# Fitting a nanobody to an ASCH domain-containing protein

The surface this nanobody covers is a patch of β-strands, bordered by loops and a stretch of helix, on an ASCH domain-containing protein from Pseudomonadota. Many of the strand residues are hydrophobic, while the loops carry charges of both signs.

Target sequence: MADELGQLVLAGIKCATAGSVWSYESSGKGVPKPGDLSVVTDANDIPLCIIETVQVDVMPFSAVSEEFAATEGEGDGSLDYWRKVHVDFFTRECESSGRRFSQDMLLACERFRVVYPREAGTRTA

Starting binder: EVQLVESGGGLVQPGGSLRLSCAASGFTFGKYLMSWVRQAPGKGLEWVSYIGSDGSIINYADSVKGRFTISRDNSKNTLYLQMNSLRAEDTASYYCARFFDKFKGDDVWGQGTLVTVSS

This is the structural model for those sequences.
Amino acid sequence: MADELGQLVLAGIKCATAGSVWSYESSGKGVPKPGDLSVVTDANDIPLCIIETVQVDVMPFSAVSEEFAATEGEGDGSLDYWRKVHVDFFTRECESSGRRFSQDMLLACERFRVVYPREAGTRTA
Amino acid sequence: EVQLVESGGGLVQPGGSLRLSCAASGFTFGKYLMSWVRQAPGKGLEWVSYIGSDGSIINYADSVKGRFTISRDNSKNTLYLQMNSLRAEDTASYYCARFFDKFKGDDVWGQGTLVTVSS
């Protein structure tokens, strides 16, 4: 999972991610903000790249668009795939904290770009 | 309580040197990738350097390559940044950071130490 996501980011296929607002706020950090820097690592915690957050939109799970799902770039890039995977993910996350998944739960839909190394994050085709 | 405390900042002339330190506590320092990030007055964050948990993987931003050296001493839970040939554009608050992977967990940041390069 983590290794696959990092490789998608390096290839320029994955340029977005989504997390629950309550999870970000319960961690004490708050939702990501434009300008934030993050590290992406492989499964062995070896650094692959540095990313910069460029845009964050807060919206209900049900409002996530086909375009955002394609930008997130997981699986076949479709909204149907995105919804299936993220229903499973957010259901488990909610259950571990005593909450229940809802189509109305707020997500921080984050877009990012690779800023180091310079050639990473560029699509080859 | 996880804490990162930077020190060693100050006023230095162009061409001078400074060594920054970051004291870590509240976690197993030797298991984590550590990083330096800086923010010039009125500007955004700029990643400077990172070093792998055992010191074997080191990278630098192009703007500092050849002038700055990151190192760590896991026995002292301390991260270092040796800054040589300092320039006016190196003026910034310098932050020590323990990065987790974006998709796995939370980053931890220090409070920063100010470096001013000015005659």

At the start, the binder's third binding loop, CDR3, runs along target residues Ser38 to Thr41. CDR1, CDR2 and part of the framework cover the target's Leu37, Ile46, Pro47, Ile50 and Tyr116. Numbering is sequential along each chain and follows no antibody scheme.

Every structure and outcome here is computed, and none is confirmed by experiment. Each variant edits the baseline, meaning the best binder so far, and is compared with it.

## 1. Position 99

Problem: True or false: changing phenylalanine 99 to isoleucine, in CDR3, weakens binding.

Solution: True, predicted binding weakens, and the edit is dropped. Phe99 rests against the target's strand residue Val39, while the variant cannot be placed reliably. Isoleucine is also hydrophobic but branches close to the backbone, so shape may matter here.

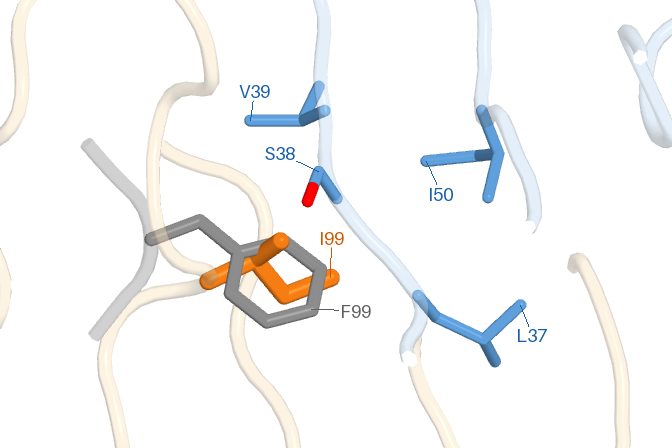
Phenylalanine 99 to isoleucine, with the old side chain gray, the new one orange, and target residues Leu37, Ser38, Val39 and Ile50 blue. Throughout, dashed lines are the polar contacts of just the one model drawn; the text follows the consensus of the predictions, so the two can differ.

## 2. Position 103

Problem: Tell me whether phenylalanine 103 to serine, in CDR3, leaves binding better or worse than the baseline.

Solution: Worse, by prediction, so Phe103 stays. Its ring nestles among the target's Leu5, Val9, Lys14, Thr17 and Val40, where helix meets strands. The variant has no dependable bound arrangement, plausibly because small, polar serine cannot fill this largely nonpolar pocket.

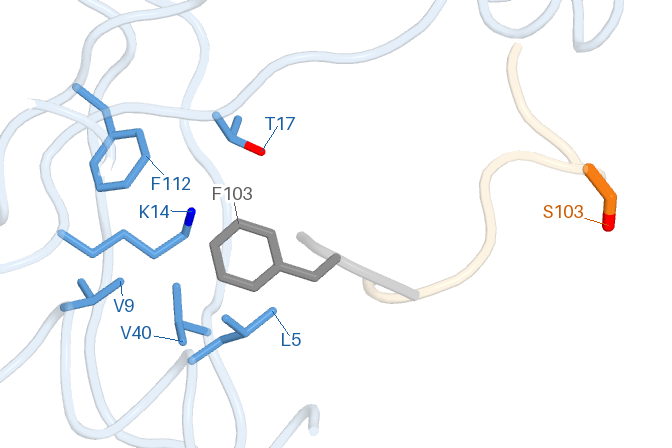
Phenylalanine 103 to serine, overlaid on the baseline pose, with target residues Leu5, Val9, Thr17 and Val40.

## 3. Positions 59, 104 and 106

Problem: Could asparagine 59 to histidine in CDR2, with lysine 104 to arginine and aspartate 106 to tryptophan in CDR3, boost affinity?

Solution: No, predicted affinity falls, and the baseline stands. There, Asn59 hydrogen-bonds to target Tyr116, Lys104 engages target Asp45 and the Asp42 backbone, and Asp106 forms a salt bridge with target Lys29. Three polar sites change together and the variant's placement is uncertain, so no single edit takes the blame.

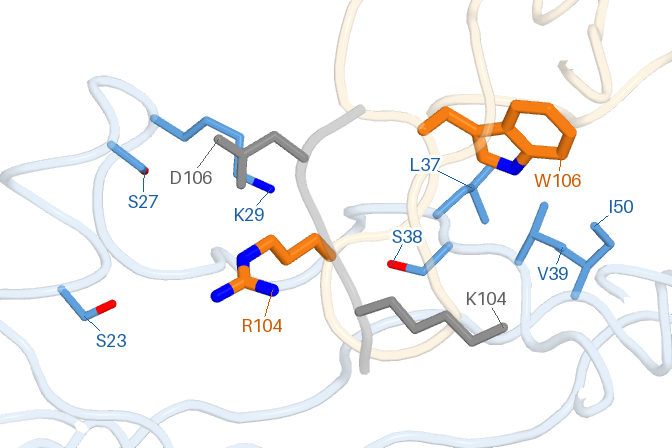
Lysine 104 to arginine and aspartate 106 to tryptophan, overlaid on the baseline pose, with target residues Ser27, Lys29 and Leu37.

## 4. Position 99

Problem: What is your verdict on phenylalanine 99 to tyrosine?

Solution: Detrimental, as computed, and it is not kept. Tyrosine adds a hydroxyl to the ring that meets target Val39. Burying that polar group may be costly, though there is no trustworthy bound structure to show it.

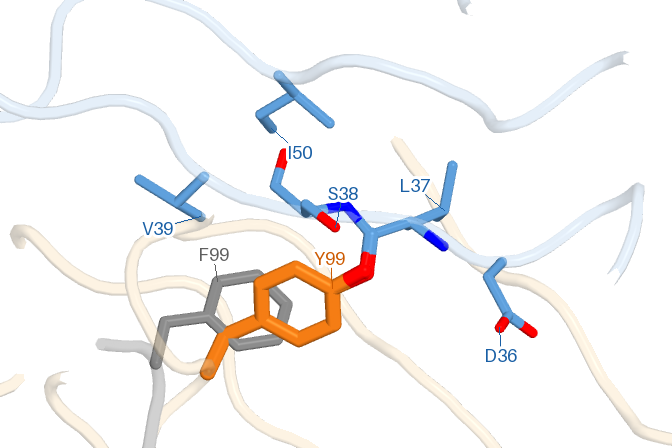
Phenylalanine 99 to tyrosine, with target residues Asp36, Leu37, Val39 and Ile50.

## 5. Position 106

Problem: Does aspartate 106 to proline make the binder stickier?

Solution: No, it is predicted to be less sticky, so Asp106 stays. Proline cannot form the salt bridge to target Lys29, and it restricts the CDR3 backbone. Either could explain why the variant finds no convincing fit.

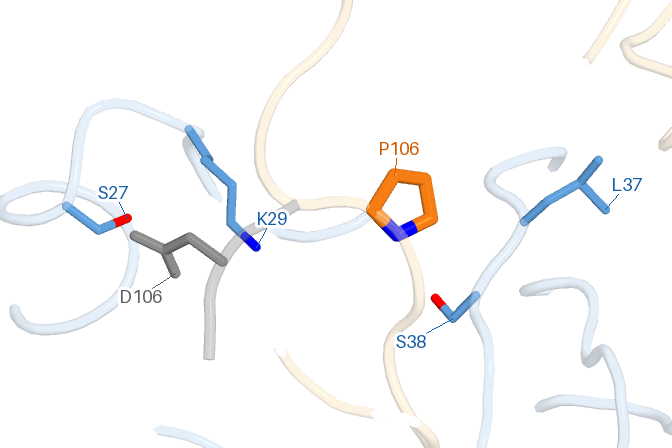
Aspartate 106 to proline, overlaid on the baseline pose, with target residues Ser27, Lys29, Leu37 and Ser38.

## 6. Position 50

Problem: With tyrosine 50 to arginine in CDR2, is the binder a weaker or stronger partner?

Solution: Weaker, the prediction suggests, and the edit is discarded. Tyr50 lies against the target's Pro47 and Ile50, whereas the variant's position is unresolved. A long, charged side chain probably suits this nonpolar patch less well than a ring.

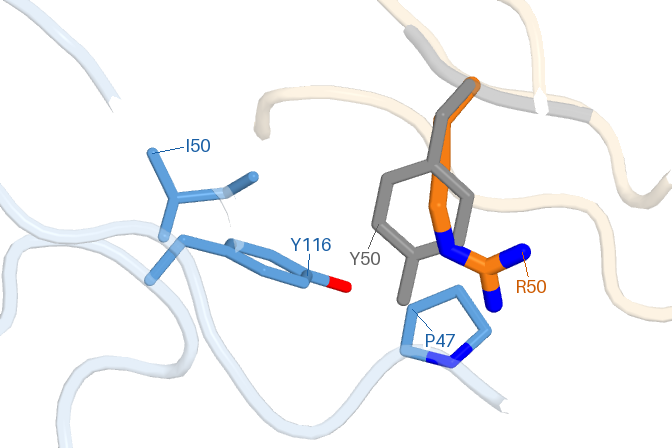
Tyrosine 50 to arginine, overlaid on the baseline pose, with target residues Pro47, Ile50 and Tyr116.

## 7. Position 99

Problem: True or false: changing phenylalanine 99 to methionine weakens binding.

Solution: False, predicted binding strengthens, and this becomes the baseline. Where phenylalanine meets only target Val39, methionine also reaches Leu37 and Ser38. Its flexible, unbranched chain may follow the strand in a way that isoleucine and the rigid rings cannot.

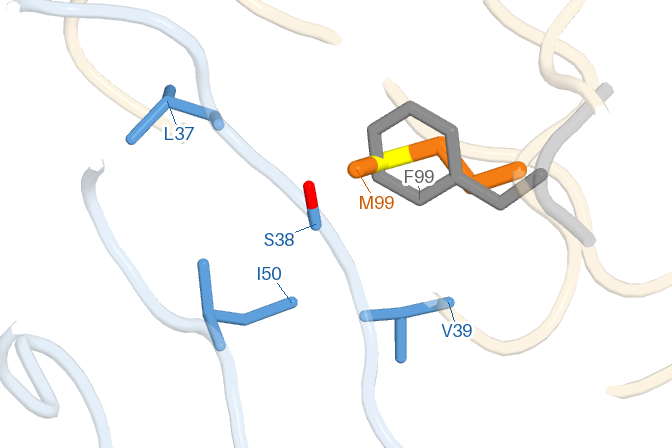
Phenylalanine 99 to methionine, with target residues Leu37, Ser38, Val39 and Ile50.

## 8. Position 100

Problem: Tell me whether phenylalanine 100 to threonine, in CDR3, leaves binding better or worse.

Solution: Far better, by prediction, so Thr100 joins the baseline. Phenylalanine only grazes the target's Val39 and Asp45, and threonine only grazes Val39. Elsewhere, Met99 loses touch with target Leu37, Asp101 loses a hydrogen bond to the side chain of target Thr41, and Lys104 loses one to the backbone of target Asp42. The contacts do not explain the gain; perhaps the smaller residue helps the loop take its bound shape.

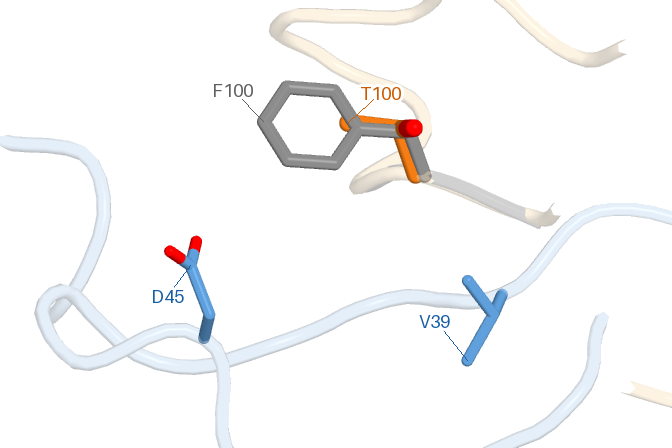
Phenylalanine 100 to threonine, with target residues Val39 and Asp45.

## 9. Positions 50, 53 and 104

Problem: Could tyrosine 50 to histidine and serine 53 to glycine in CDR2, with lysine 104 to arginine, boost affinity?

Solution: Yes, predicted affinity rises, and all three enter the baseline. His50 keeps target Pro47 but gives up Ile50, and position 53 has no lasting contact before or after. Arg104 retains the salt bridge to target Asp45, and adds contact with the target's Ala2 and hydrogen bonds to its Thr41 and Asp42 backbone. Met99 also regains target Leu37. Arginine's broad charged head can serve several partners at once, a tempting explanation, but no variant isolates it.

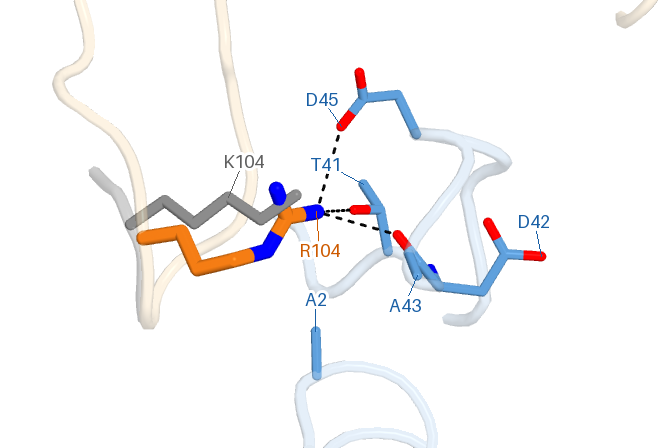
Lysine 104 to arginine, with target residues Ala2, Thr41, Asp42 and Asp45.

## 10. Position 103

Problem: Your verdict on phenylalanine 103 to asparagine?

Solution: Highly detrimental, as computed, so Phe103 stays. Its pocket in this baseline also includes target Phe112, and asparagine holds on to none of it. Arg104 loses target Ala2 and Thr41, and the binder's Leu33 loses target Val39, although Asp101 recovers a hydrogen bond to target Thr41. The ring seems to anchor the loop around it.

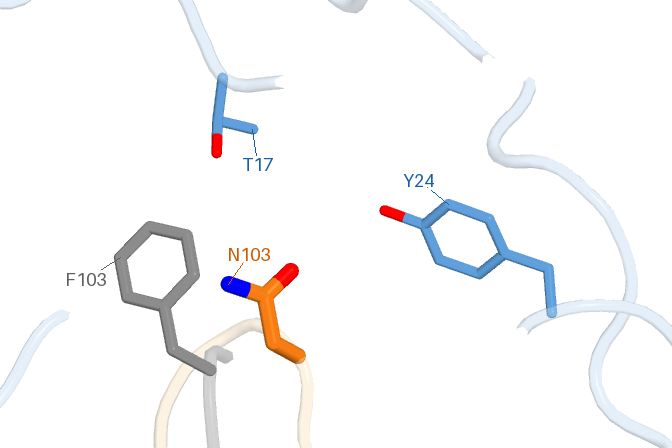
Phenylalanine 103 to asparagine, with the baseline binder overlaid on the new pose beside target residues Thr17 and Tyr24.

## 11. Positions 99, 103 and 104

Problem: Do methionine 99 to phenylalanine, phenylalanine 103 to leucine and arginine 104 to phenylalanine make the binder stickier?

Solution: No, it is predicted to be much less sticky, and none is kept. No reliable complex emerges. The edits remove the flexible chain along the target strand, shrink the pocket residue and erase the charge facing target Asp45, but their separate costs are unknown.

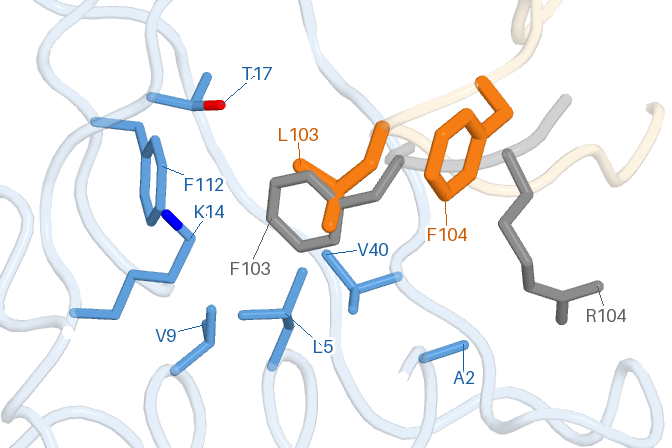
Phenylalanine 103 to leucine and arginine 104 to phenylalanine, with target residues Ala2, Leu5, Val9, Val40 and Phe112.

## 12. Position 32

Problem: With tyrosine 32 to histidine in CDR1, is the binder a weaker or stronger partner?

Solution: Apparently neither: modelled binding is about equal, and Tyr32 stays. Neither side chain touches the target consistently, which probably explains the indifference.

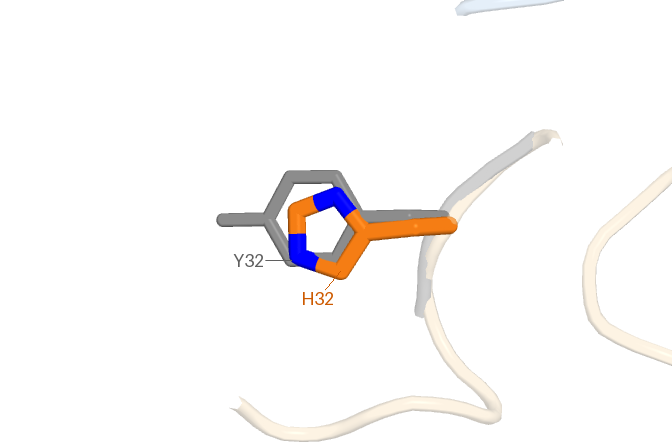
Tyrosine 32 to histidine, with no target residue near enough to draw.

## 13. Position 107

Problem: True or false: changing aspartate 107 to tryptophan, in CDR3, weakens binding.

Solution: True, predicted binding is far weaker, and the baseline stands. Asp107 merely brushes the target's Lys29 and Leu37, yet the variant cannot be placed with confidence. Such faint contacts do not explain the loss. The bulky ring might crowd the interface or reshape the loop.

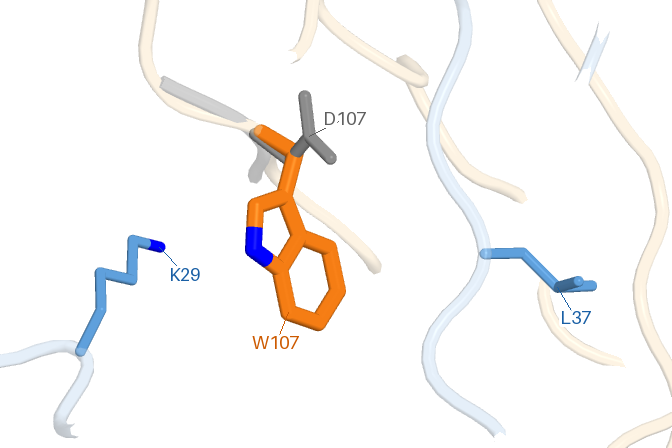
Aspartate 107 to tryptophan, with target residues Lys29 and Leu37.

## 14. Position 102

Problem: Tell me whether lysine 102 to valine, in CDR3, leaves binding better or worse.

Solution: Much worse, by prediction, so Lys102 stays. Valine preserves the contacts with the target's Ser38 and Ile51 and the backbone hydrogen bond to its Val39. The salt bridge to target Glu110 disappears, as does Met99's contact with target Leu37. With so much else intact, the missing charge is the likeliest cause.

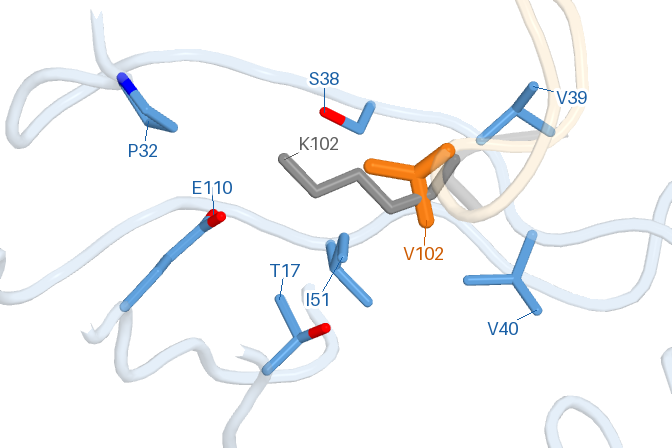
Lysine 102 to valine, with target residues Ser38, Val39, Ile51 and Glu110.

## 15. Position 106

Problem: Could aspartate 106 to glutamate boost affinity?

Solution: No, predicted affinity stays about level, and Asp106 is retained. In this baseline, aspartate only skims target Lys29, and glutamate skims target Ser27 instead. Unlike proline, glutamate preserves both charge and backbone freedom, which may be why it is tolerated.

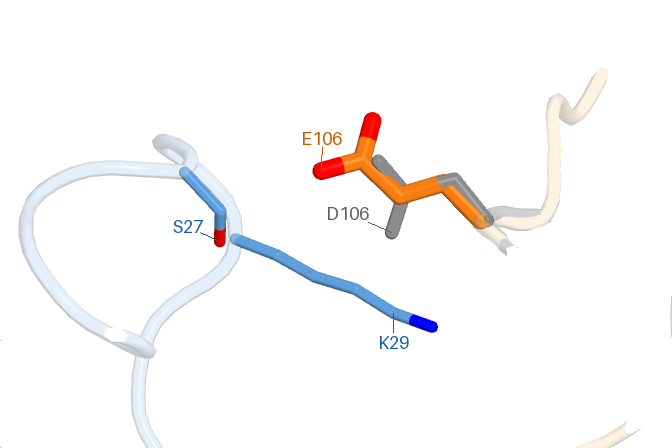
Aspartate 106 to glutamate, with target residues Ser27 and Lys29.

## 16. Positions 101, 103 and 104

Problem: Your verdict on aspartate 101 to valine, phenylalanine 103 to arginine and arginine 104 to phenylalanine, all in CDR3?

Solution: Severely detrimental, as computed, and all are dropped. The variant has no credible bound position. Valine's side chain cannot replace Asp101's hydrogen bond to the backbone of target Thr41, arginine brings charge to the nonpolar pocket, and phenylalanine cannot pair with target Asp45. Any of these may contribute.

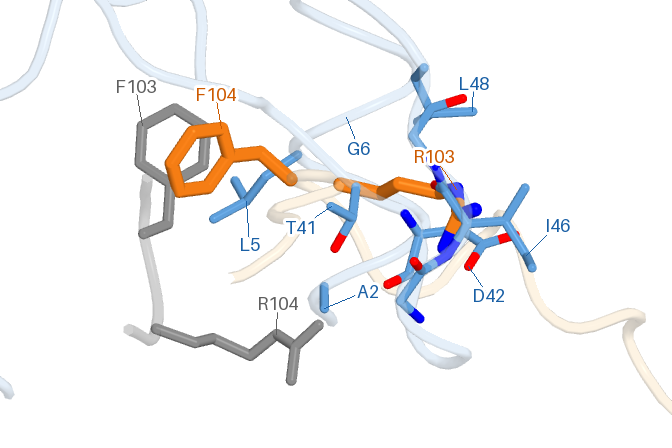
Phenylalanine 103 to arginine and arginine 104 to phenylalanine, overlaid on the baseline pose, with target residues Leu5, Thr41, Asp42 and Asp45.

## 17. Position 59

Problem: Does asparagine 59 to leucine make the binder stickier?

Solution: No, it is predicted to be far less sticky, so Asn59 stays. Asparagine both leans on and hydrogen-bonds to target Tyr116, whereas leucine makes no stable contact. The salt bridge from framework Asp62 to target Arg118 also goes, along with Met99's contact with target Leu37. Since leucine is similar in size, the polar amide seems to be what matters.

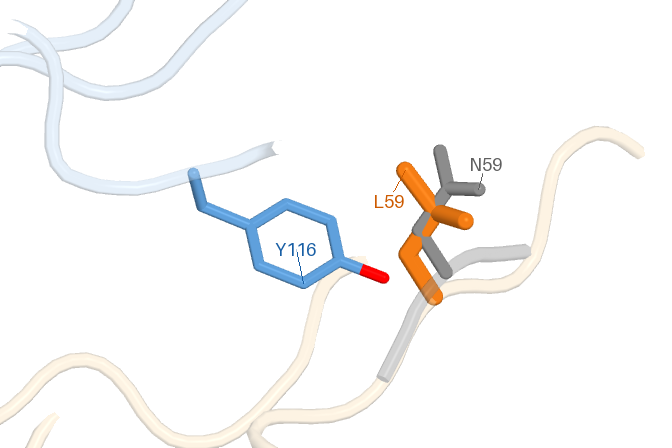
Asparagine 59 to leucine, with target residue Tyr116.

## What the target wants

The best design comes from variant 9 and is predicted to bind far better than the start. It carries tyrosine 50 to histidine, serine 53 to glycine, phenylalanine 99 to methionine, phenylalanine 100 to threonine and lysine 104 to arginine.

Final binder: EVQLVESGGGLVQPGGSLRLSCAASGFTFGKYLMSWVRQAPGKGLEWVSHIGGDGSIINYADSVKGRFTISRDNSKNTLYLQMNSLRAEDTASYYCARMTDKFRGDDVWGQGTLVTVSS

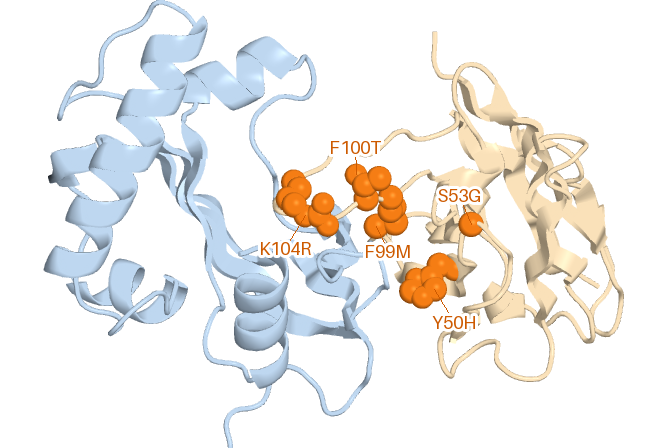
The whole final complex, with the target pale blue, the binder pale orange and the side chains that differ from the start as orange spheres.

The predictions favor a CDR3 with a large hydrophobic ring at 103, filling the target's pocket between helix and strands. Positive charges flank it, Lys102 for target Glu110 and Arg104 for target Asp45, while Asp101 bonds to the target backbone. Flexible methionine is preferred at 99, and threonine over phenylalanine at 100.

Beyond CDR3, they favor an amide at binder position 59 for target Tyr116, and a ring over arginine at 50 beside target Pro47. The framework's Leu45, Trp47 and Asp62 also contact the target, though no variant tests them.

The predictions argue against small polar residues at binder position 103, against isoleucine or aromatic rings at 99, and against hydrophobic replacements for Lys102 or Asn59. They also disfavor proline at 106 and tryptophan at 107, a reminder that a position with little target contact is not always free to change.